The target, a DUF6968 domain-containing protein from Myxococcus, poses a problem of mixed chemistry. Its site sets aromatic and aliphatic side chains among many charged ones, so a partner must cover greasy surface without stranding charges away from water. The starting binder is a 69-residue miniprotein. All structures and binding outcomes here are computed estimates, and none has been measured.

Target: MARILVATRKYEWADGSGSIEVRWFKPVRSRRDYVCKYEVVGIGPSKLKADAVGVDSVQALWVAIDGARVLLEPIADELRFLGHPSLLLPRTFPFGFTEEAEARFVRAVDREMDRALRAHGDDPEAIREQERQAMLERRTRLLRLKEQRR

Starting binder: MLTKDEKIALEVLKRILEEFGIDAENLKIVKRYKVSDEGDFTVIRVKNSDGRDYIVKYRREFRKFDIFF

Predicted starting complex, target first:
């Protein structure tokens, strides 16, 4: 079944070695939900593919945009959009928040996540360190794919 | 039966909704999703007592918690 391309975003490598492209496809209904497929081309010899889900096509697309941002985040400093060292993809926040509300939301999530983790026997600081290491591993993997492209 | 990750996700969701003055009574998981990606995400659809739905995406290893309305 053919996928319909609905949006693209191109990033240039900061070192001038080429570009990558993010592709979003038309959200497709799956029972009572929508699935938005997206992919990244140009990091390595193969595409990096992913799915996003939502309750309607708008939400699925919004989640897919955020998903692409998360996928590229480990190498964001190696990419340029219109010369800027930022991915310039929107983040999702509930309720159309102001900047102050967004900051408050982020702090609340961090606080409540720490509380819930402790309540369930986890160590939030150890998990933060695990997160840092996982991000570095993802970055290393993506940059290795870039080198294999040649 | 709720997994550890699902319990954490519901607890965090409840607290966030309460902080922002949104009804958080009787949150129930109404659907669980499997999505293709690089990790063990918990992706769930949660409904509250007033019938509003939320998509919650939680990745245990990264302390990542996203709410989609």
């Amino acid at each position: 079944m053919a996928r319909i391309l609905v949006a693209t975003r191109k990033y240039e490598w900061a070192d001038g070695s080429g570009s990558i492209e993010v592709r979003w496809f038309k959200p497709v209904r799956s029972r009572r939900d929508y699935v938005c497929k997206y992919e990244v081309v140009g990091i390595g010899p193969s595409k990096l593919k992913a799915d996003a889900v939502g309750v309607d096509s708008v939400q699925a697309l919004w989640v897919a945009i955020d998903g692409a941002r998360v996928l590229l985040e480990p190498i964001a400093d190696e990419l340029r959009f219109l010369g800027h060292p930022s991915l310039l993809l929107p983040r999702t926040f509930p309720f159309g928040f102001t900047e102050e509300a967004e900051a408050r939301f982020v702090r609340a999530v961090d606080r409540e996540m720490d509380r819930a983790l402790r309540a369930h026997g986890d160590d939030p600081e150890a998990i933060r360190e695990q997160e840092r290491q996982a991000m570095l591993e993802r970055r290393t993997r993506l940059l290795r794919l870039k080198e294999q492209r040649r | 039966m709720l997994t550890k990750d699902e319990k954490i996700a519901l607890e965090v969701l409840k607290r966030i909704l309460e902080e922002f003055g949104i009804d958080a009574e009787n949150l129930k998981i109404v659907k669980r999703y499997k999505v293709s990606d690089e990790g063990d995400f918990t992706v769930i659809r949660v409904k509250n007592s007033d019938g509003r739905d939320y998509i919650v995406k939680y990745r245990r290893e990264f302390r990542k918690f996203d709410i989609f309305f």

Each variant makes its swaps in the baseline, the best binder so far, and is compared with it.

## Variant 1: R63K

Binder Arg63, on the last strand, forms a salt bridge with target Asp114 and lies against Met113, Ile127 and the like-charged Arg128. With lysine, predicted binding is weaker, and no reliable pose emerges. Charge alone seems insufficient, perhaps because arginine's broad guanidinium group packs and pairs better.

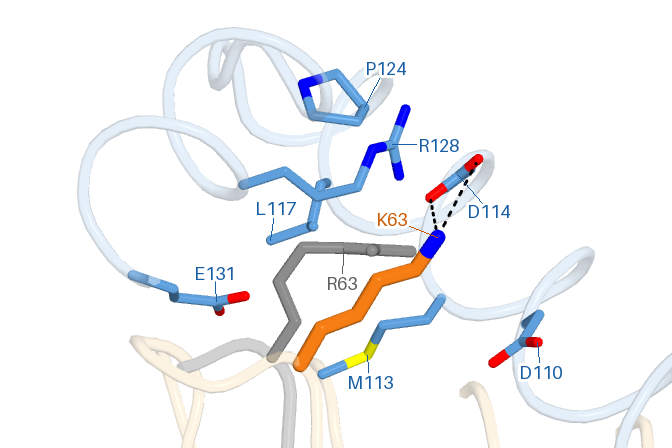
R63K near target Met113, Asp114 and Arg128, with the old side chain gray, the new one orange and target residues blue. Dashes in these pictures mark polar contacts in a single prediction; only those that persist from model to model count as bonds in the text.

## Variant 2: F20R

Phe20, on the binder's helix, nestles against target Phe97, Arg104 and Phe105. Computed binding goes down sharply, and the placement becomes uncertain. Arginine probably brings an unwelcome charge into an aromatic patch that already borders a positive residue.

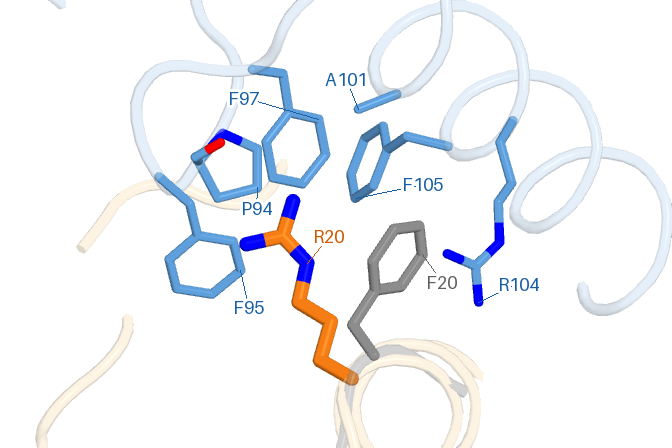
F20R, overlaid on the earlier pose, near target Phe97, Arg104 and Phe105.

## Variant 3: E19A

Binder Glu19 makes salt bridges with target Arg104 and Arg111 and a backbone hydrogen bond to Arg104, though acidic Glu112 is close. The variant is predicted to bind much more weakly. There is no dependable pose, but losing both salt bridges is the likely cost.

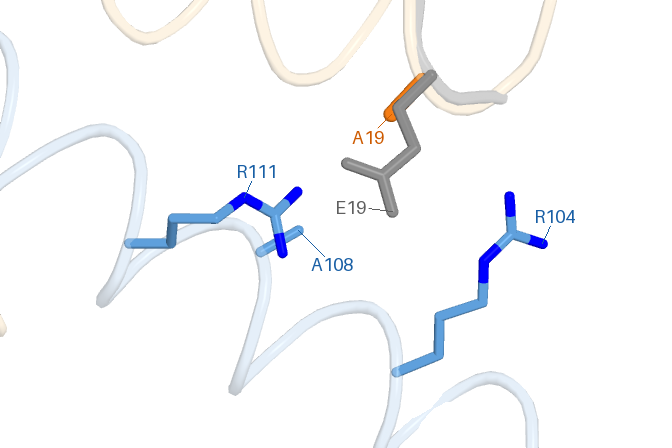
E19A, overlaid on the earlier pose, near target Arg104 and Arg111.

## Variant 4: V12K/R63K

Binder Val12 rests on target Glu112 and Met113, while Arg63 pairs with Asp114. Predicted binding is greatly reduced, with no clear docking position. The drop exceeds that of R63K alone, suggesting that lysine also suits Val12's compact contact poorly.

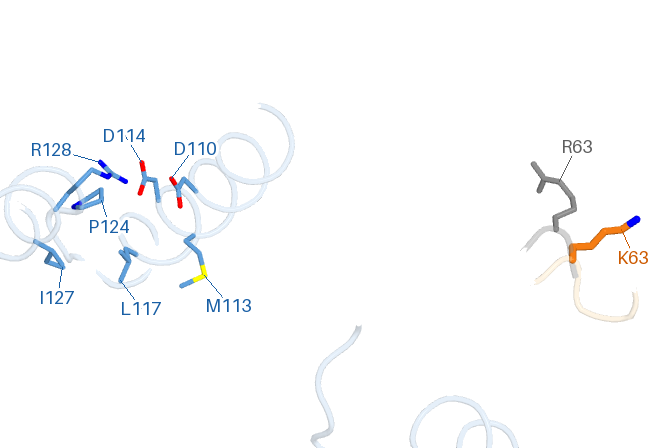
The R63K swap of this pair, near target Met113, Asp114 and Ile127.

## Variant 5: S36T

Ser36, in a binder loop, hydrogen-bonds to target Asp51. Computed binding goes down, and the pose is unresolved. Threonine keeps the hydroxyl, but its extra methyl may crowd the contact or turn that hydroxyl away.

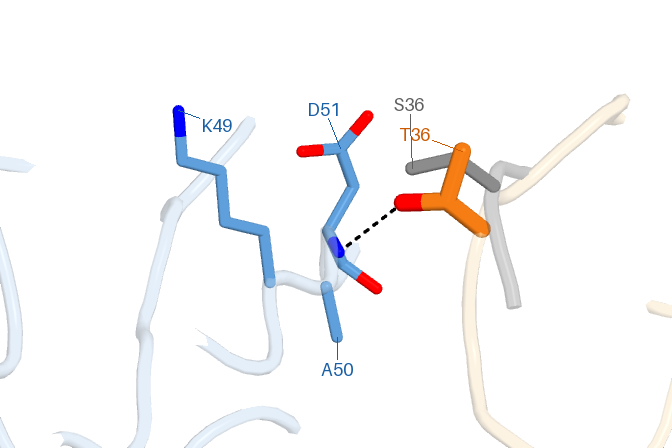
S36T beside target Lys49, Ala50 and Asp51.

## Variant 6: R60Q

The binder's loop residue Arg60 only grazes target Ile127. The glutamine variant is predicted to bind more weakly and has no trustworthy pose. So faint a contact does not explain the loss, although the positive charge may matter.

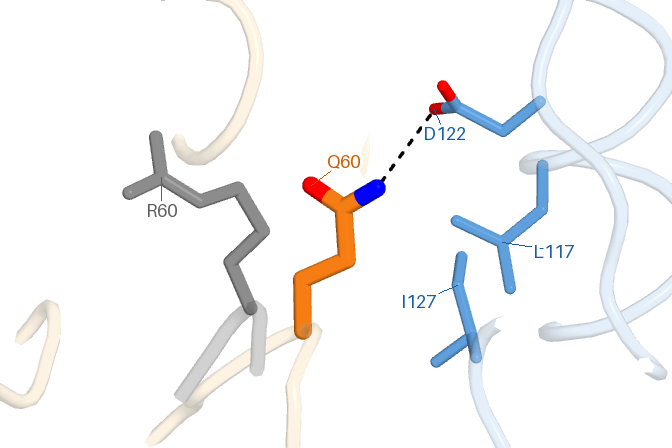
R60Q near target Leu117, Asp122 and Ile127.

## Variant 7: E19Y

Tyrosine replaces binder Glu19, the partner of target Arg104 and Arg111. Predicted binding is far weaker, without a settled pose. Since both a small and a large neutral residue fare badly here, the carboxylate is probably what counts.

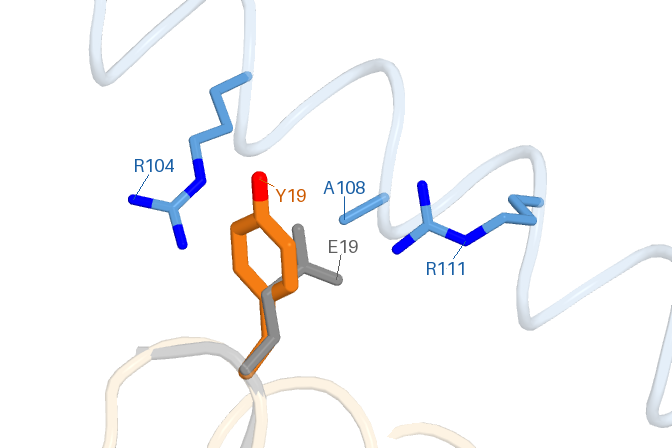
E19Y, overlaid on the earlier pose, near target Arg104, Ala108 and Arg111.

## Variant 8: F69S

The binder's last residue, Phe69, covers target Pro94 and Phe95 and makes a backbone hydrogen bond to Gln59. Predicted binding is greatly improved, and F69S enters the baseline.

Ser69 keeps that bond, while binder Ile16 and Leu17 now reach target Phe95, and Arg60 settles against Ile127. These gains come despite binder Phe65 leaving Met113 and Phe68 losing its own bond to Gln59. The terminal ring may have been keeping the helix from Phe95, a reminder that a hydrophobic contact can obstruct a better one.

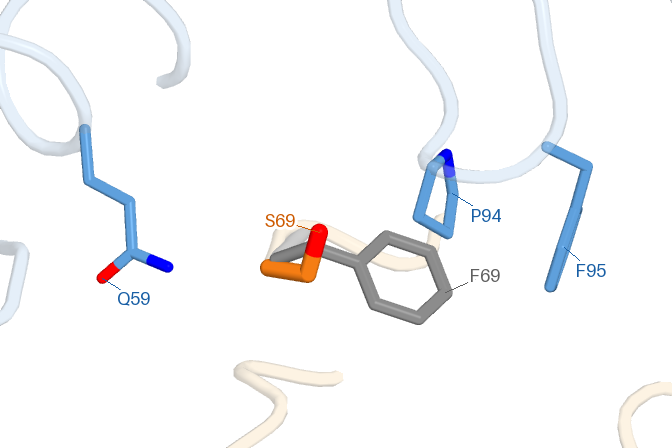
F69S beside target Gln59, Pro94 and Phe95.

## Variant 9: V12T/R15F

Binder Val12 and Arg15 both lean on target Glu112, with Arg15 also near the positive Arg115. Computed binding goes down steeply, leaving no credible pose. Either a more polar position 12 or the loss of charge beside Glu112 could be responsible.

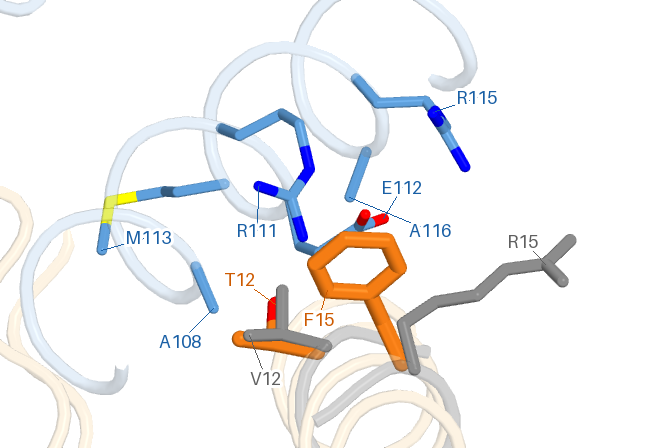
V12T/R15F, overlaid on the earlier pose, near target Glu112, Met113 and Arg115.

## Variant 10: L17Y

Leu17 on the binder's helix now touches target Phe95. With tyrosine, the binder is predicted to bind much more weakly. The pose shifts, and Tyr17 meets target Phe105 instead. Binder Val12 and Phe20 gain contacts, but Lys7 and Glu11 let go of target His120. The larger ring probably levers the helix out of position.

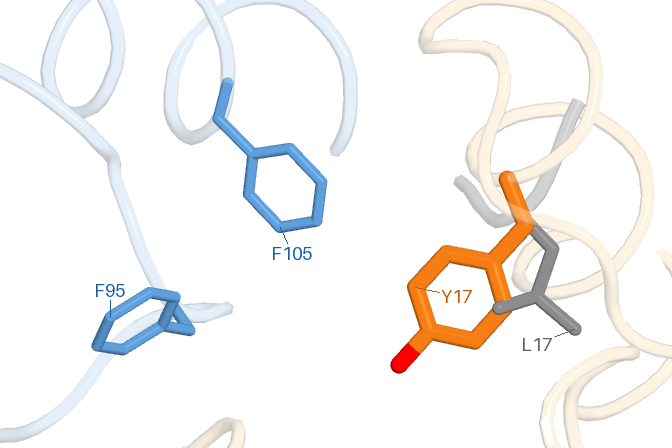
L17Y with target Phe95 and Phe105.

## Variant 11: D66F

Binder Asp66 forms a salt bridge with target Arg91 but sits near the target's own Asp66. Predicted binding is essentially unchanged, so the baseline stays. The new ring lies on target Asp66 and Val70, and the added packing and relieved repulsion may simply offset the lost salt bridge.

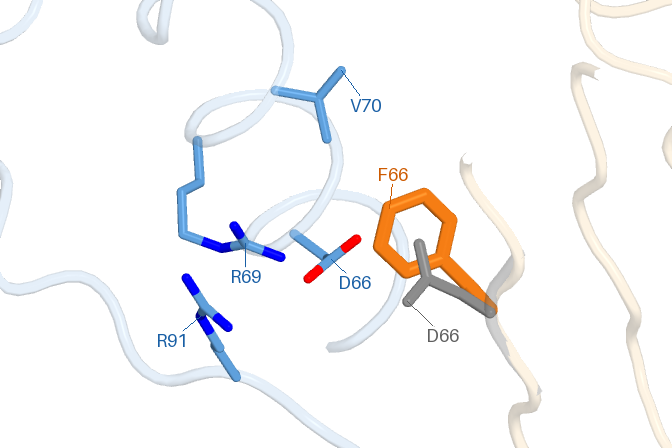
D66F among target Asp66, Val70 and Arg91.

## Variant 12: F65L

Binder Phe65 contacts target Val109. Computed binding holds about level, and the swap is not kept. Leucine only brushes target Phe105, Val109 and Met113, while binder Val12 regains Met113. An aromatic ring appears dispensable here.

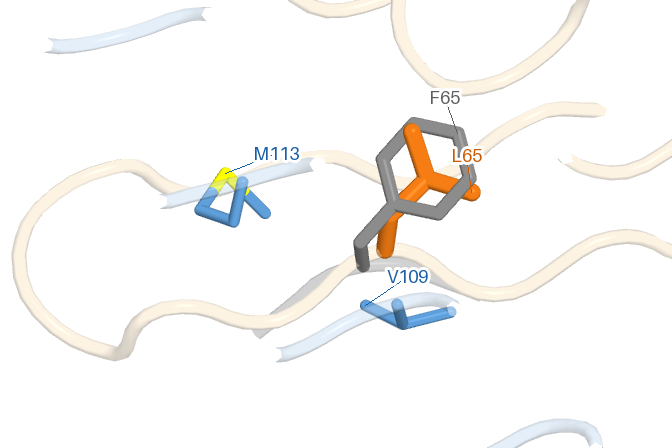
F65L beside target Val109 and Met113.

## Variant 13: F20L/K57R

Binder Phe20 sits against target Phe95, Arg104 and Phe105, whereas Lys57 scarcely reaches Asp66 and Gly67. Predicted binding is much weaker, and the pose is uncertain. Losing the ring would fit the F20R result, but neither swap is tested alone.

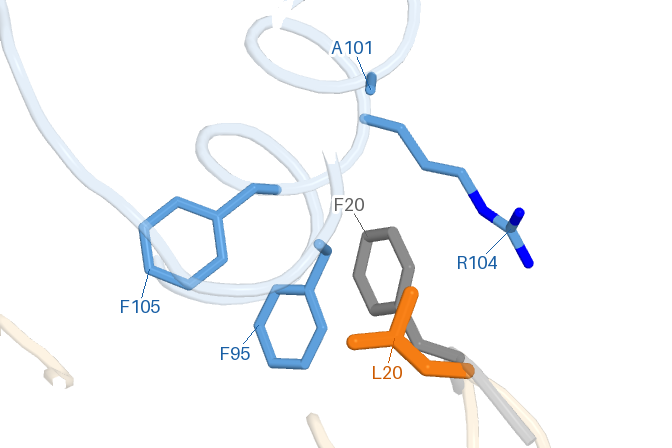
The F20L swap, overlaid on the earlier pose, near target Phe95, Arg104 and Phe105.

## Variant 14: K64H

Binder Lys64 pairs with target Glu73 but lies close to the positive Arg69. The variant is predicted to bind more tightly, so K64H joins F69S in the baseline. His64 lightly touches target Asp66, Val70 and Met113, and binder Asp66 gains a salt bridge with Arg69. A mostly neutral histidine plausibly removes repulsion and frees that arginine to pair.

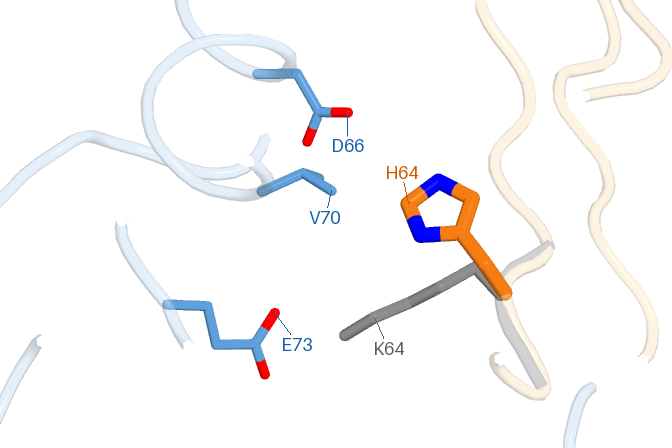
K64H near target Asp66, Val70 and Glu73.

## Variant 15: G39I/R60K

Binder Gly39 has no consistent target contact, while Arg60 now lies on target Leu117 and Ile127 and pairs with Asp122. Predicted binding is stronger, and both swaps are carried forward. Lys60 preserves those interactions, Ile39 skims target Val70 and Arg138, and binder Phe65 recovers Met113, though Ile22 leaves Phe95. These modest changes do not reveal which swap helps.

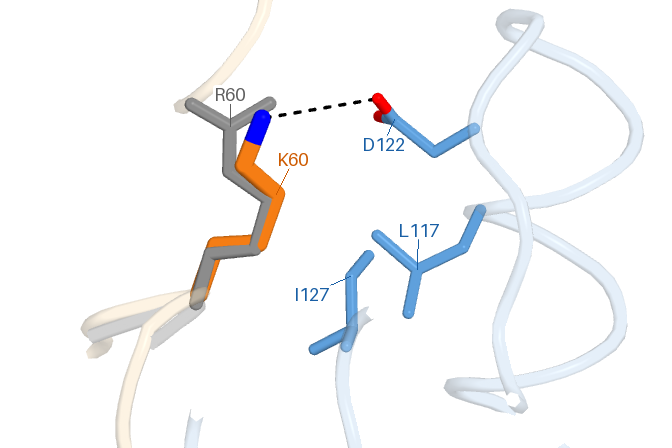
The R60K swap near target Leu117, Asp122 and Ile127.

## Variant 16: I67P

Ile67, on the binder's last strand, fits against target Pro94, Phe95 and Phe105. Computed binding goes down markedly, and the baseline stands. Proline retains only Pro94, while binder Phe65 loses its backbone hydrogen bond to Arg91 and Ser69 slips off Pro94. Proline likely both underfills the aromatic patch and distorts the strand.

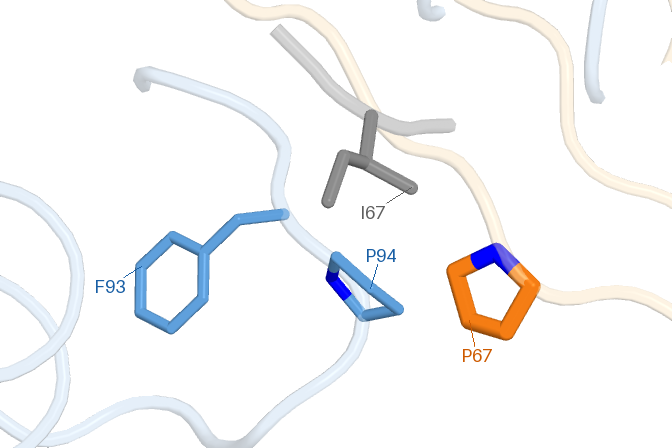
I67P near target Phe93 and Pro94, with the old binder overlaid on the new pose.

## What this target wants

The best design is variant 15, which carries G39I/R60K/K64H/F69S. It has a confidently modelled interface and is predicted to bind much more tightly than the starting binder.

Final binder: MLTKDEKIALEVLKRILEEFGIDAENLKIVKRYKVSDEIDFTVIRVKNSDGRDYIVKYRKEFRHFDIFS

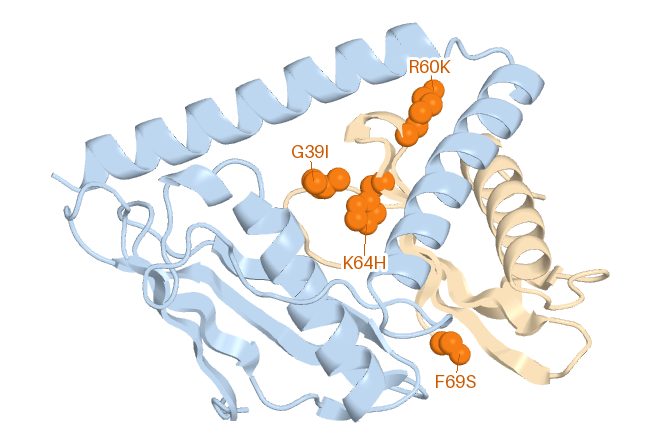
The final complex, with the target pale blue, the binder pale orange and side chains that differ from the start as orange spheres.

The predictions favor a hydrophobic core over target Phe95 and Phe105, built from binder Ile16, Leu17, Phe20 and Ile67. They favor keeping the ring at 20 and aliphatic side chains at 17 and 67, with a small residue at 69 that appears to leave the helix room. Position 65 accepts phenylalanine or leucine.

Around that core, they favor an acid at binder position 19 for target Arg104 and Arg111, arginine at 63 for Asp114, a positive residue at 60 for Asp122, and serine at 36 beside Asp51. Histidine is preferred to lysine at 64, near target Arg69. The swaps to avoid, by these predictions, put charge into the core or at position 12, add bulk at 17, neutralize 19 or place proline at 67.